The target is a chromo domain-containing protein from Mesangiospermae.

Target sequence: MRPKRSNQEYQVGDLVFLKVSPMKGVVRFGRRGKLAPRYIGPFEILERIGVVAYRLALPQDLAQVHDVFHISMLKKCIRDPTRVIPQVPVEVQEDMSYEERPVAILDREDKQLRNRTIPFIKVKWSNHTEREATWEREEDMRQRYPELFV

Starting binder sequence: NEIEKKIKIIEVLIKLLRKAKENPEDFEAIALIGSIQQGELDKIKKSLNPDDPLEKEIIDLIKRMNQEEKDGKLSISTALVYLEEILEILKEAQ

The predicted pose of the binder on its target:
Amino acid sequence: MRPKRSNQEYQVGDLVFLKVSPMKGVVRFGRRGKLAPRYIGPFEILERIGVVAYRLALPQDLAQVHDVFHISMLKKCIRDPTRVIPQVPVEVQEDMSYEERPVAILDREDKQLRNRTIPFIKVKWSNHTEREATWEREEDMRQRYPELFV
Amino acid sequence: NEIEKKIKIIEVLIKLLRKAKENPEDFEAIALIGSIQQGELDKIKKSLNPDDPLEKEIIDLIKRMNQEEKDGKLSISTALVYLEEILEILKEAQ
């Protein structure tokens, strides 16, 4: 019982989705506060670099750091002929304002570095669960939200 | 020379994270930056000599970042603090 993944090859011009590692801490201003997507794209294949690696068309500032990916991080973009229609199914998401405010400090941790210690706080945001709380630098939070530190 | 390449990579990652912090709704950009950061830091860690005291400090910082990511503690703010420290150590090793 063996999948046929070893025969997957992409051509220049193909579209693929890229597997990404989520980074917590910034997604709460979306309506649902969900984790970052596991796949993003699509991106165009620009060049085959090796047997199992391809260069993708990324935004320029990212491409200068890294734009070559192993095939295991790619997923074929499967065109769906039935998806031609959805323009704006429900655009009532008017709440794109940054109304999220910190409501509580859940935890504290000082980060010890070579020659300095940087205080961090775990912040609960309005309309989000504690699981969606983020670690923020205390100094930044004192400047932006002084009311949090009564 | 090889240190200079690492410095450039870290400087670009810092710039990208600062932009992402200002645009928290751009979920695809943030996820892409995080994926690239993970890959580049792993390469840097593997290329460093753990017997060199400065390079060992960088290795240890990258390991702390990886552990914090697994623990769900790595945010843009925490990543920036670690990257800025790595940059300072790289410039000292130059």

All structures and binding effects described here are computed estimates, untested by experiment.

## Candidate 1

Q: The binder's Lys73 forms a salt bridge with target Glu109 and rests on Trp135, while its Glu92 pairs with target Arg114. What follows from Lys73 to Leu and Glu92 to Ile?

A: The modelled interaction gets weaker. Both salt bridges vanish and the new side chains only graze the target, probably gaining too little nonpolar contact to compensate.

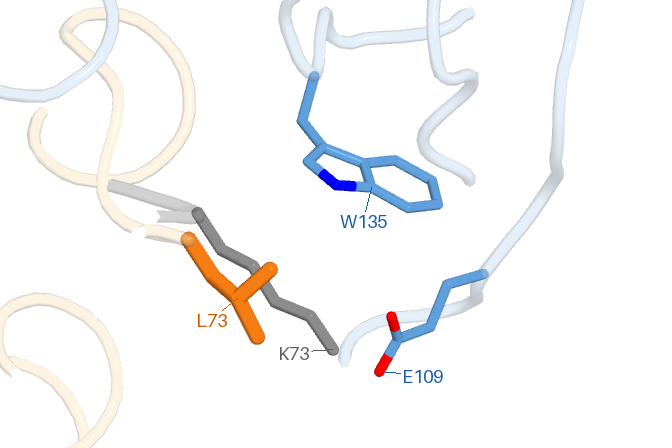
Lys73 to Leu near target Glu109 and Trp135, with the old side chain gray, the new one orange and target residues blue. In every panel, a dashed line is a polar contact in that particular model; the discussion ignores those that don't recur across predictions.

## Candidate 2

Q: Binder Ile9 and Glu25 brush target Val65 and Tyr98 respectively, and binder Glu68 pairs with target Lys111. How do Ile9 to Tyr, Glu25 to Tyr and Glu68 to Asp fare?

A: The prediction hardly moves, so the starting binder remains the working design. Asp68 keeps the salt bridge, Tyr25 stays peripheral, and Tyr9 packs against target Val65, a gain perhaps offset by packing lost along helix 2.

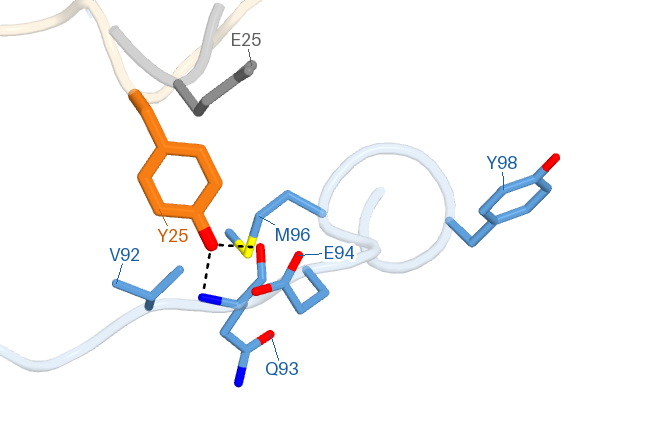
Glu25 to Tyr beside target Val92, Gln93, Glu94, Met96 and Tyr98.

## Candidate 3

Q: Binder Gly34 in helix 2 skims target Met23, Leu54 in helix 3 skims target Arg114, and Thr78 in helix 4 lies against target Lys111 and Phe120. What about Gly34 to Phe, Leu54 to Lys and Thr78 to Val?

A: This candidate comes out ahead in the prediction and becomes the working design. Phe34 reaches target Val26, and Val78 keeps threonine's contacts with a wholly nonpolar side chain. Either may help, outweighing the like charge that Lys54 places near target Arg114.

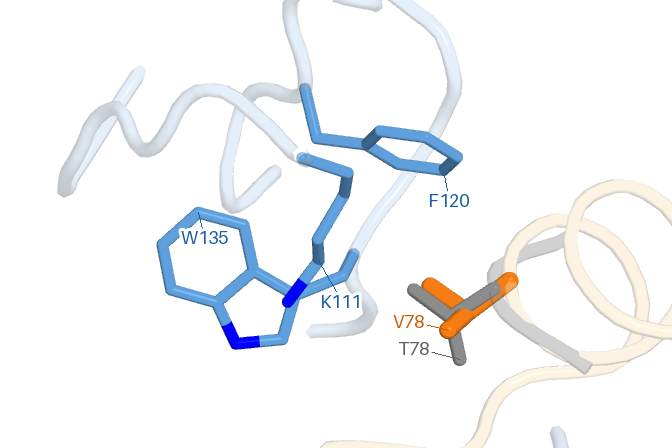
Thr78 to Val among target Lys111, Phe120 and Trp135.

## Candidate 4

Q: Binder Glu57 pairs with target Arg114, and binder Val81 nestles against target Leu113, Ile118 and Phe120. What do Glu57 to Gln and Val81 to Ala do?

A: Predicted binding stays level, and neither is kept. Gln57 loses the salt bridge and Ala81 retains only target Phe120. New salt bridges from binder Glu84 and Glu85 to target Arg137 and Arg114 may compensate.

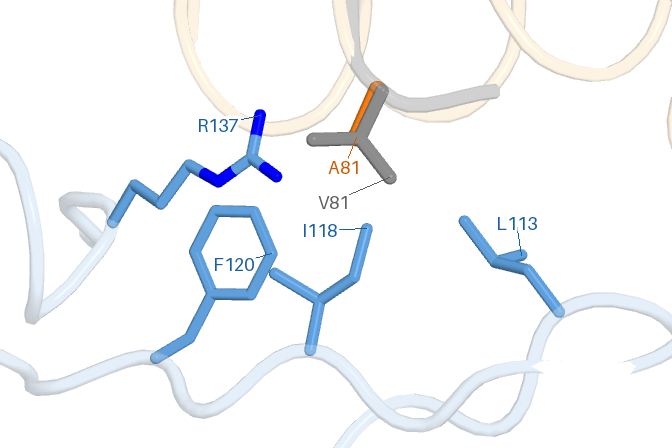
Val81 to Ala with target Leu113, Ile118, Phe120 and Arg137.

## Candidate 5

Q: At the approach to helix 4, binder Ser75 hydrogen-bonds to the backbone of target Trp135, and nearby Ser77 bonds to target Glu136. What is the effect of Ser75 to Ile and Ser77 to Gly?

A: The pair is predicted to impair binding severely. Ile75 leans on target Glu136 and Arg137, but both hydrogen bonds disappear. Their loss may be the cause, and glycine could also loosen the helix.

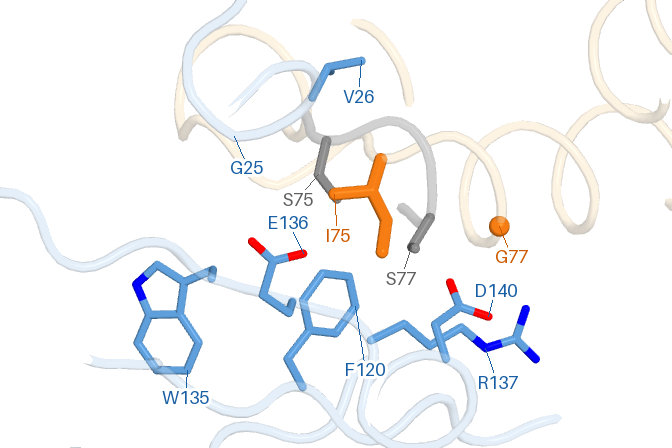
Ser75 to Ile and Ser77 to Gly near target Trp135, Glu136 and Arg137.

## Candidate 6

Q: Binder Leu13 grazes target Val65, Ile36 sits against target Leu62, Val65 and His66, and Glu68 pairs with target Lys111 close to Glu109. Where do Leu13 to Ile, Ile36 to Glu and Glu68 to Arg lead?

A: The result is a far poorer predicted binder, with a shifted pose. Ile13 and Glu36 make no stable contact, while Arg68 pairs with target Glu109 but approaches the like-charged Lys111. A carboxylate facing a largely nonpolar patch makes Glu36 a plausible, though unproven, cause.

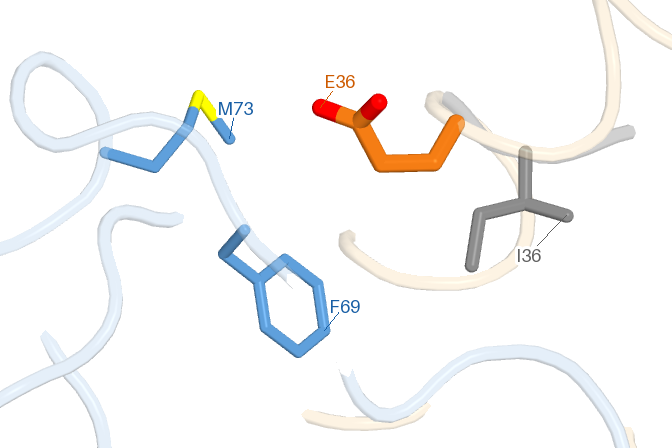
Ile36 to Glu with target Phe69 and Met73, the old binder overlaid on the new pose.

## Candidate 7

Q: Binder Phe34 covers target Val26, while Leu13 and Ile89 lightly touch target Val65 and Arg114. How does the design respond to Leu13 to Ile, Phe34 to Val and Ile89 to Asp?

A: It comes out behind in the prediction, although Asp89 gains a salt bridge to target Arg114 and Val34 contacts target Met23 and Val26. Ile13 loses touch, and binder Ile30 and Ala31 slip off target Met23, suggesting that helix 2 sits less snugly.

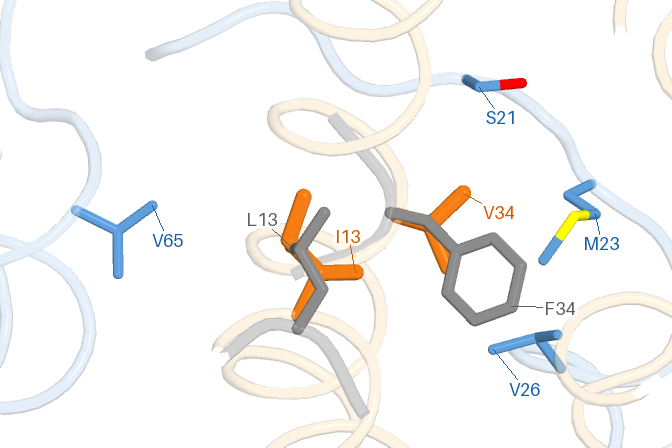
Phe34 to Val and Leu13 to Ile with target Ser21, Met23, Val26 and Val65.

## Candidate 8

Q: Binder Ala31 fits against target Val20 and Met23, Lys43 brushes target His66, and Lys73 pairs with target Glu109. What comes of Ala31 to Gly, Lys43 to Asn and Lys73 to Glu?

A: Together they are predicted to impair binding. Gly31 gives up close packing, and Asn43 remains marginal. Glu73 hydrogen-bonds to target Trp135 but cannot pair with Glu109. The missing methyl group and the reversed charge could both matter.

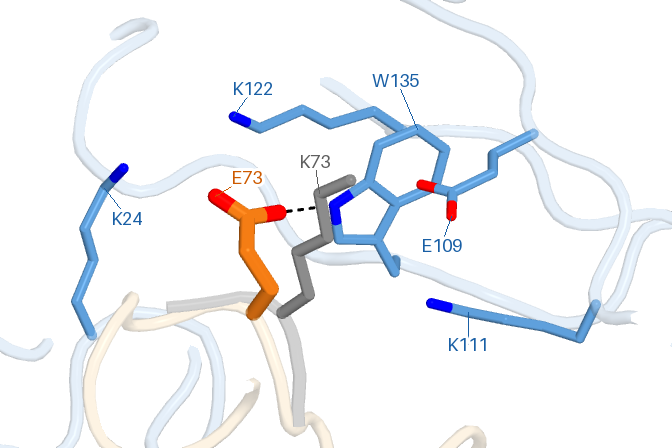
Lys73 to Glu near target Glu109, Lys111 and Trp135.

## Candidate 9

Q: Binder Leu32 contacts target Ile40, Phe43, Leu58 and Leu62, Ile76 contacts target Val27, and Lys73 bridges to target Glu109. How do Leu32 to Met, Lys73 to Tyr and Ile76 to Arg perform?

A: The modelled interaction gets much weaker. Met32 loses target Leu58, Arg76 leaves target Val27, and Tyr73 keeps target Trp135 without the salt bridge. Every replacement of Lys73 has accompanied a decline, suggesting that its charge matters, though none was tested alone.

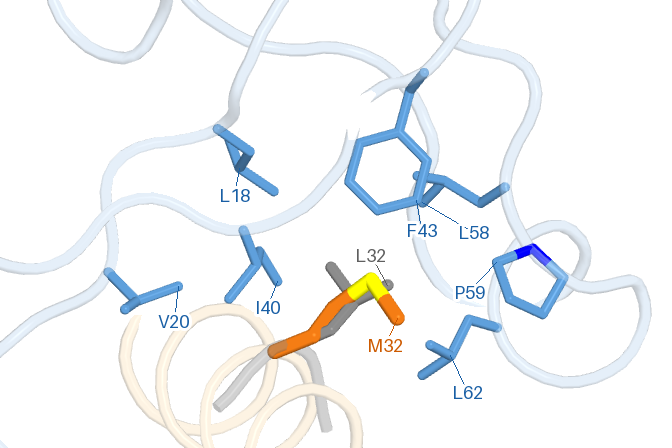
Leu32 to Met among target residues including Ile40, Phe43, Leu58 and Leu62.

## Candidate 10

Q: Binder Lys63 has no lasting target contact, Arg64 hydrogen-bonds to the backbone of target Gln112, and Ser77 bonds to target Glu136. What happens with Lys63 to Glu, Arg64 to Gln and Ser77 to Ala?

A: Little changes in the prediction, and the working design stands. Glu63 makes no steady contact either, and both hydrogen bonds go. Ser77's bond therefore seems dispensable, pointing to Ile75 or the glycine itself in candidate 5.

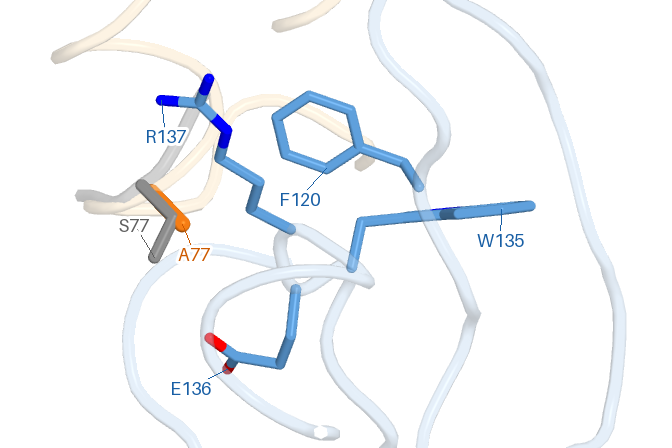
Ser77 to Ala beside target Phe120, Trp135, Glu136 and Arg137.

## Candidate 11

Q: Binder Leu32 occupies the nonpolar patch around target Phe43, Leu61 skims target Leu113, and Gly72 lies near target Lys24 and Gly25. What results from Leu32 to Ile, Leu61 to Glu and Gly72 to Phe?

A: This is a poorer predicted binder. Ile32 keeps leucine's partners, Glu61 barely reaches the target, and Phe72 meets target Lys24. These contacts do not explain the decline, though losing glycine might strain the binder's loop.

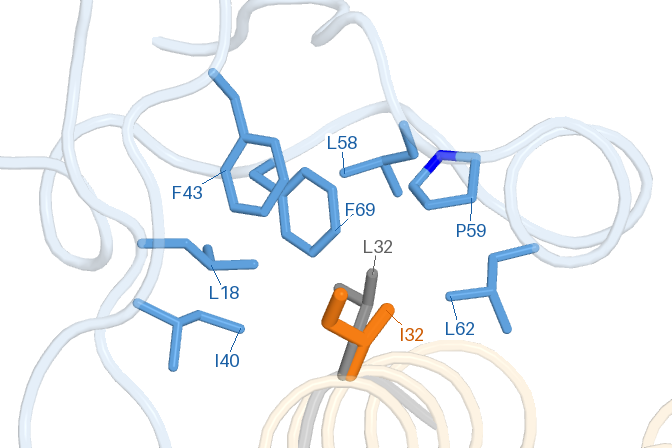
Leu32 to Ile with target residues including Ile40, Phe43, Leu58 and Leu62.

## Candidate 12

Q: Binder Glu85 rests on target Leu113, hydrogen-bonds to the Arg114 backbone and pairs with Arg116. How does Glu85 to Met fare alongside Leu32 to Ile at the Phe43 patch?

A: The prediction puts this candidate behind. Met85 lies along the same target residues but forms neither polar bond, a likely cost. Ile32 again keeps its partners, yet its branched shape may also contribute.

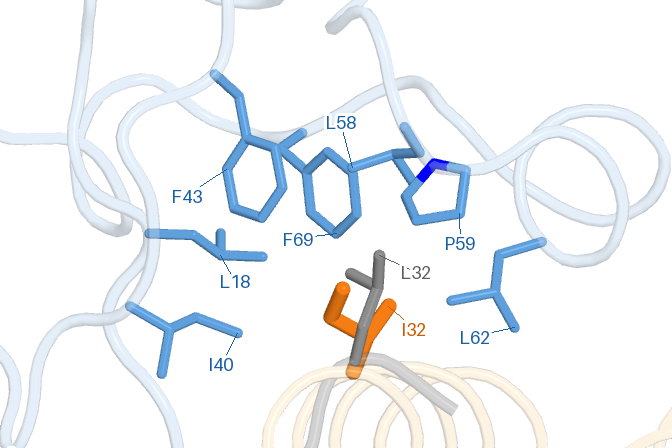
Leu32 to Ile facing target Ile40, Phe43, Leu58, Leu62 and their neighbors.

## Candidate 13

Q: In helix 2, binder Phe27 lies against target Val27, Phe29 and Lys34, while Gly39 has no steady contact. What do Phe27 to Tyr and Gly39 to Leu bring?

A: The modelled interaction gets stronger, and both mutations enter the working design. Tyr27 keeps packing against target Val27 and Phe29 and adds a hydrogen bond to the Gly30 backbone. Leu39 reaches target His66, Phe69 and Met73, apparently filling unused space. Their separate contributions are unknown.

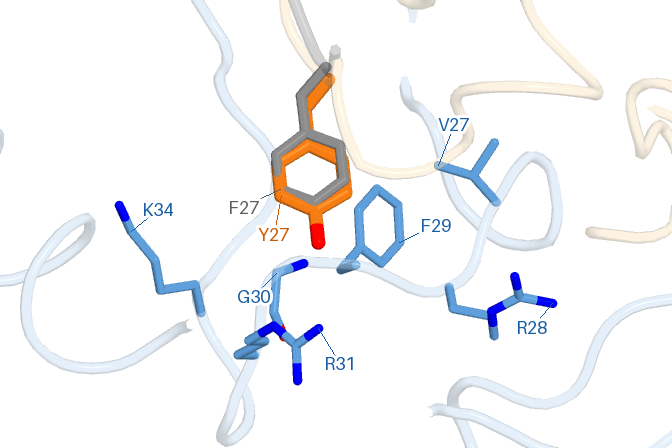
Phe27 to Tyr beside target Val27, Phe29, Gly30 and Lys34.

## Candidate 14

Q: Binder Ile30 touches target Met23 and Val27, and Glu85 holds the target loop around Arg114 and Arg116. How do Ile30 to Leu and Glu85 to Asp compare?

A: They leave predicted binding about the same and are not adopted. Leu30 retains only target Val27. Unlike methionine, Asp85 preserves both the backbone hydrogen bond and the salt bridge, suggesting that the carboxylate matters more than side-chain length.

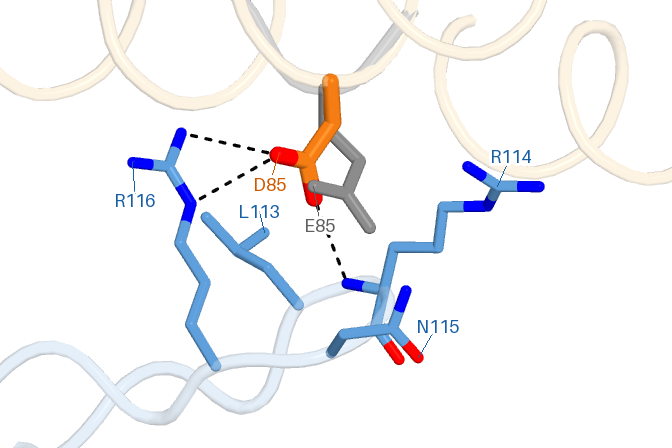
Glu85 to Asp with target Leu113, Arg114, Asn115 and Arg116.

## Candidate 15

Q: Binder Val12 meets target Gln64 and Val65, Glu28 rests on target Ile40, and Glu69 grazes target Ser21 and Pro22. What follows from Val12 to Thr, Glu28 to Pro and Glu69 to Gln?

A: The prediction is essentially unchanged, and the working design stays. Thr12, shaped like valine, keeps its contacts, Pro28 draws back from target Ile40, and Gln69 remains peripheral. These sites seem tolerant.

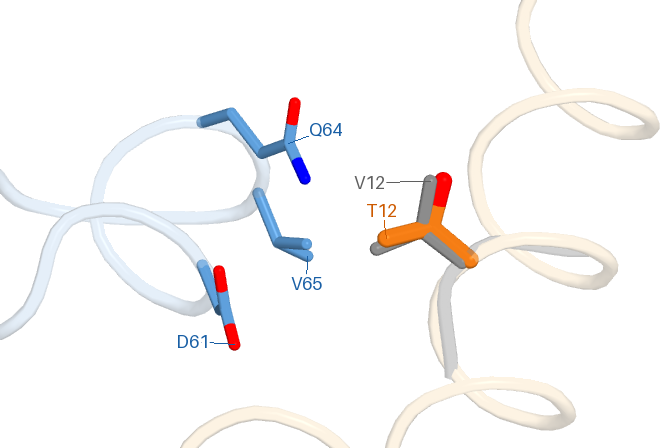
Val12 to Thr near target Asp61, Gln64 and Val65.

## What the predictions favor

The best design is candidate 13, a far better predicted binder than the start, with a confidently modelled interface. It carries Gly34 to Phe, Leu54 to Lys, Thr78 to Val, Phe27 to Tyr and Gly39 to Leu.

Final sequence: NEIEKKIKIIEVLIKLLRKAKENPEDYEAIALIFSIQQLELDKIKKSLNPDDPKEKEIIDLIKRMNQEEKDGKLSISVALVYLEEILEILKEAQ

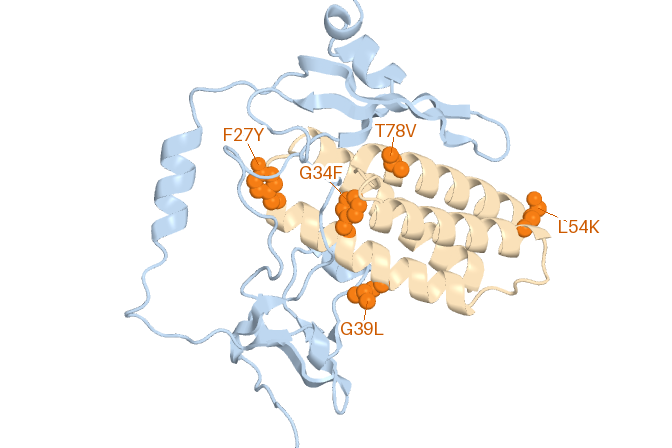
The final complex, with the target pale blue, the binder pale orange and side chains that differ from the start as orange spheres.

The predictions favor broad nonpolar coverage from binder helix 2: Ala31 against target Val20 and Met23, Leu32 against Phe43, Phe34 against Val26, Ile36 against Leu62 and Val65, and Leu39 against Phe69 and Met73. Binder position 27 suits an aromatic ring that can also donate a hydrogen bond.

On the other side of the interface, they favor binder Lys73 opposite target Glu109, Ser75 at the Trp135 backbone, valine at 78 against Phe120, and acidic residues at 68, 85 and 92 facing the target's Lys111, Arg116 and Arg114.

Because mutations came in groups, the cautions are inferences: avoid charge at binder positions 36 and 76, glycine at 31 or 77, replacing Leu32 or Ser75, and trading the salt bridges at 73, 85 or 92 for nonpolar contact.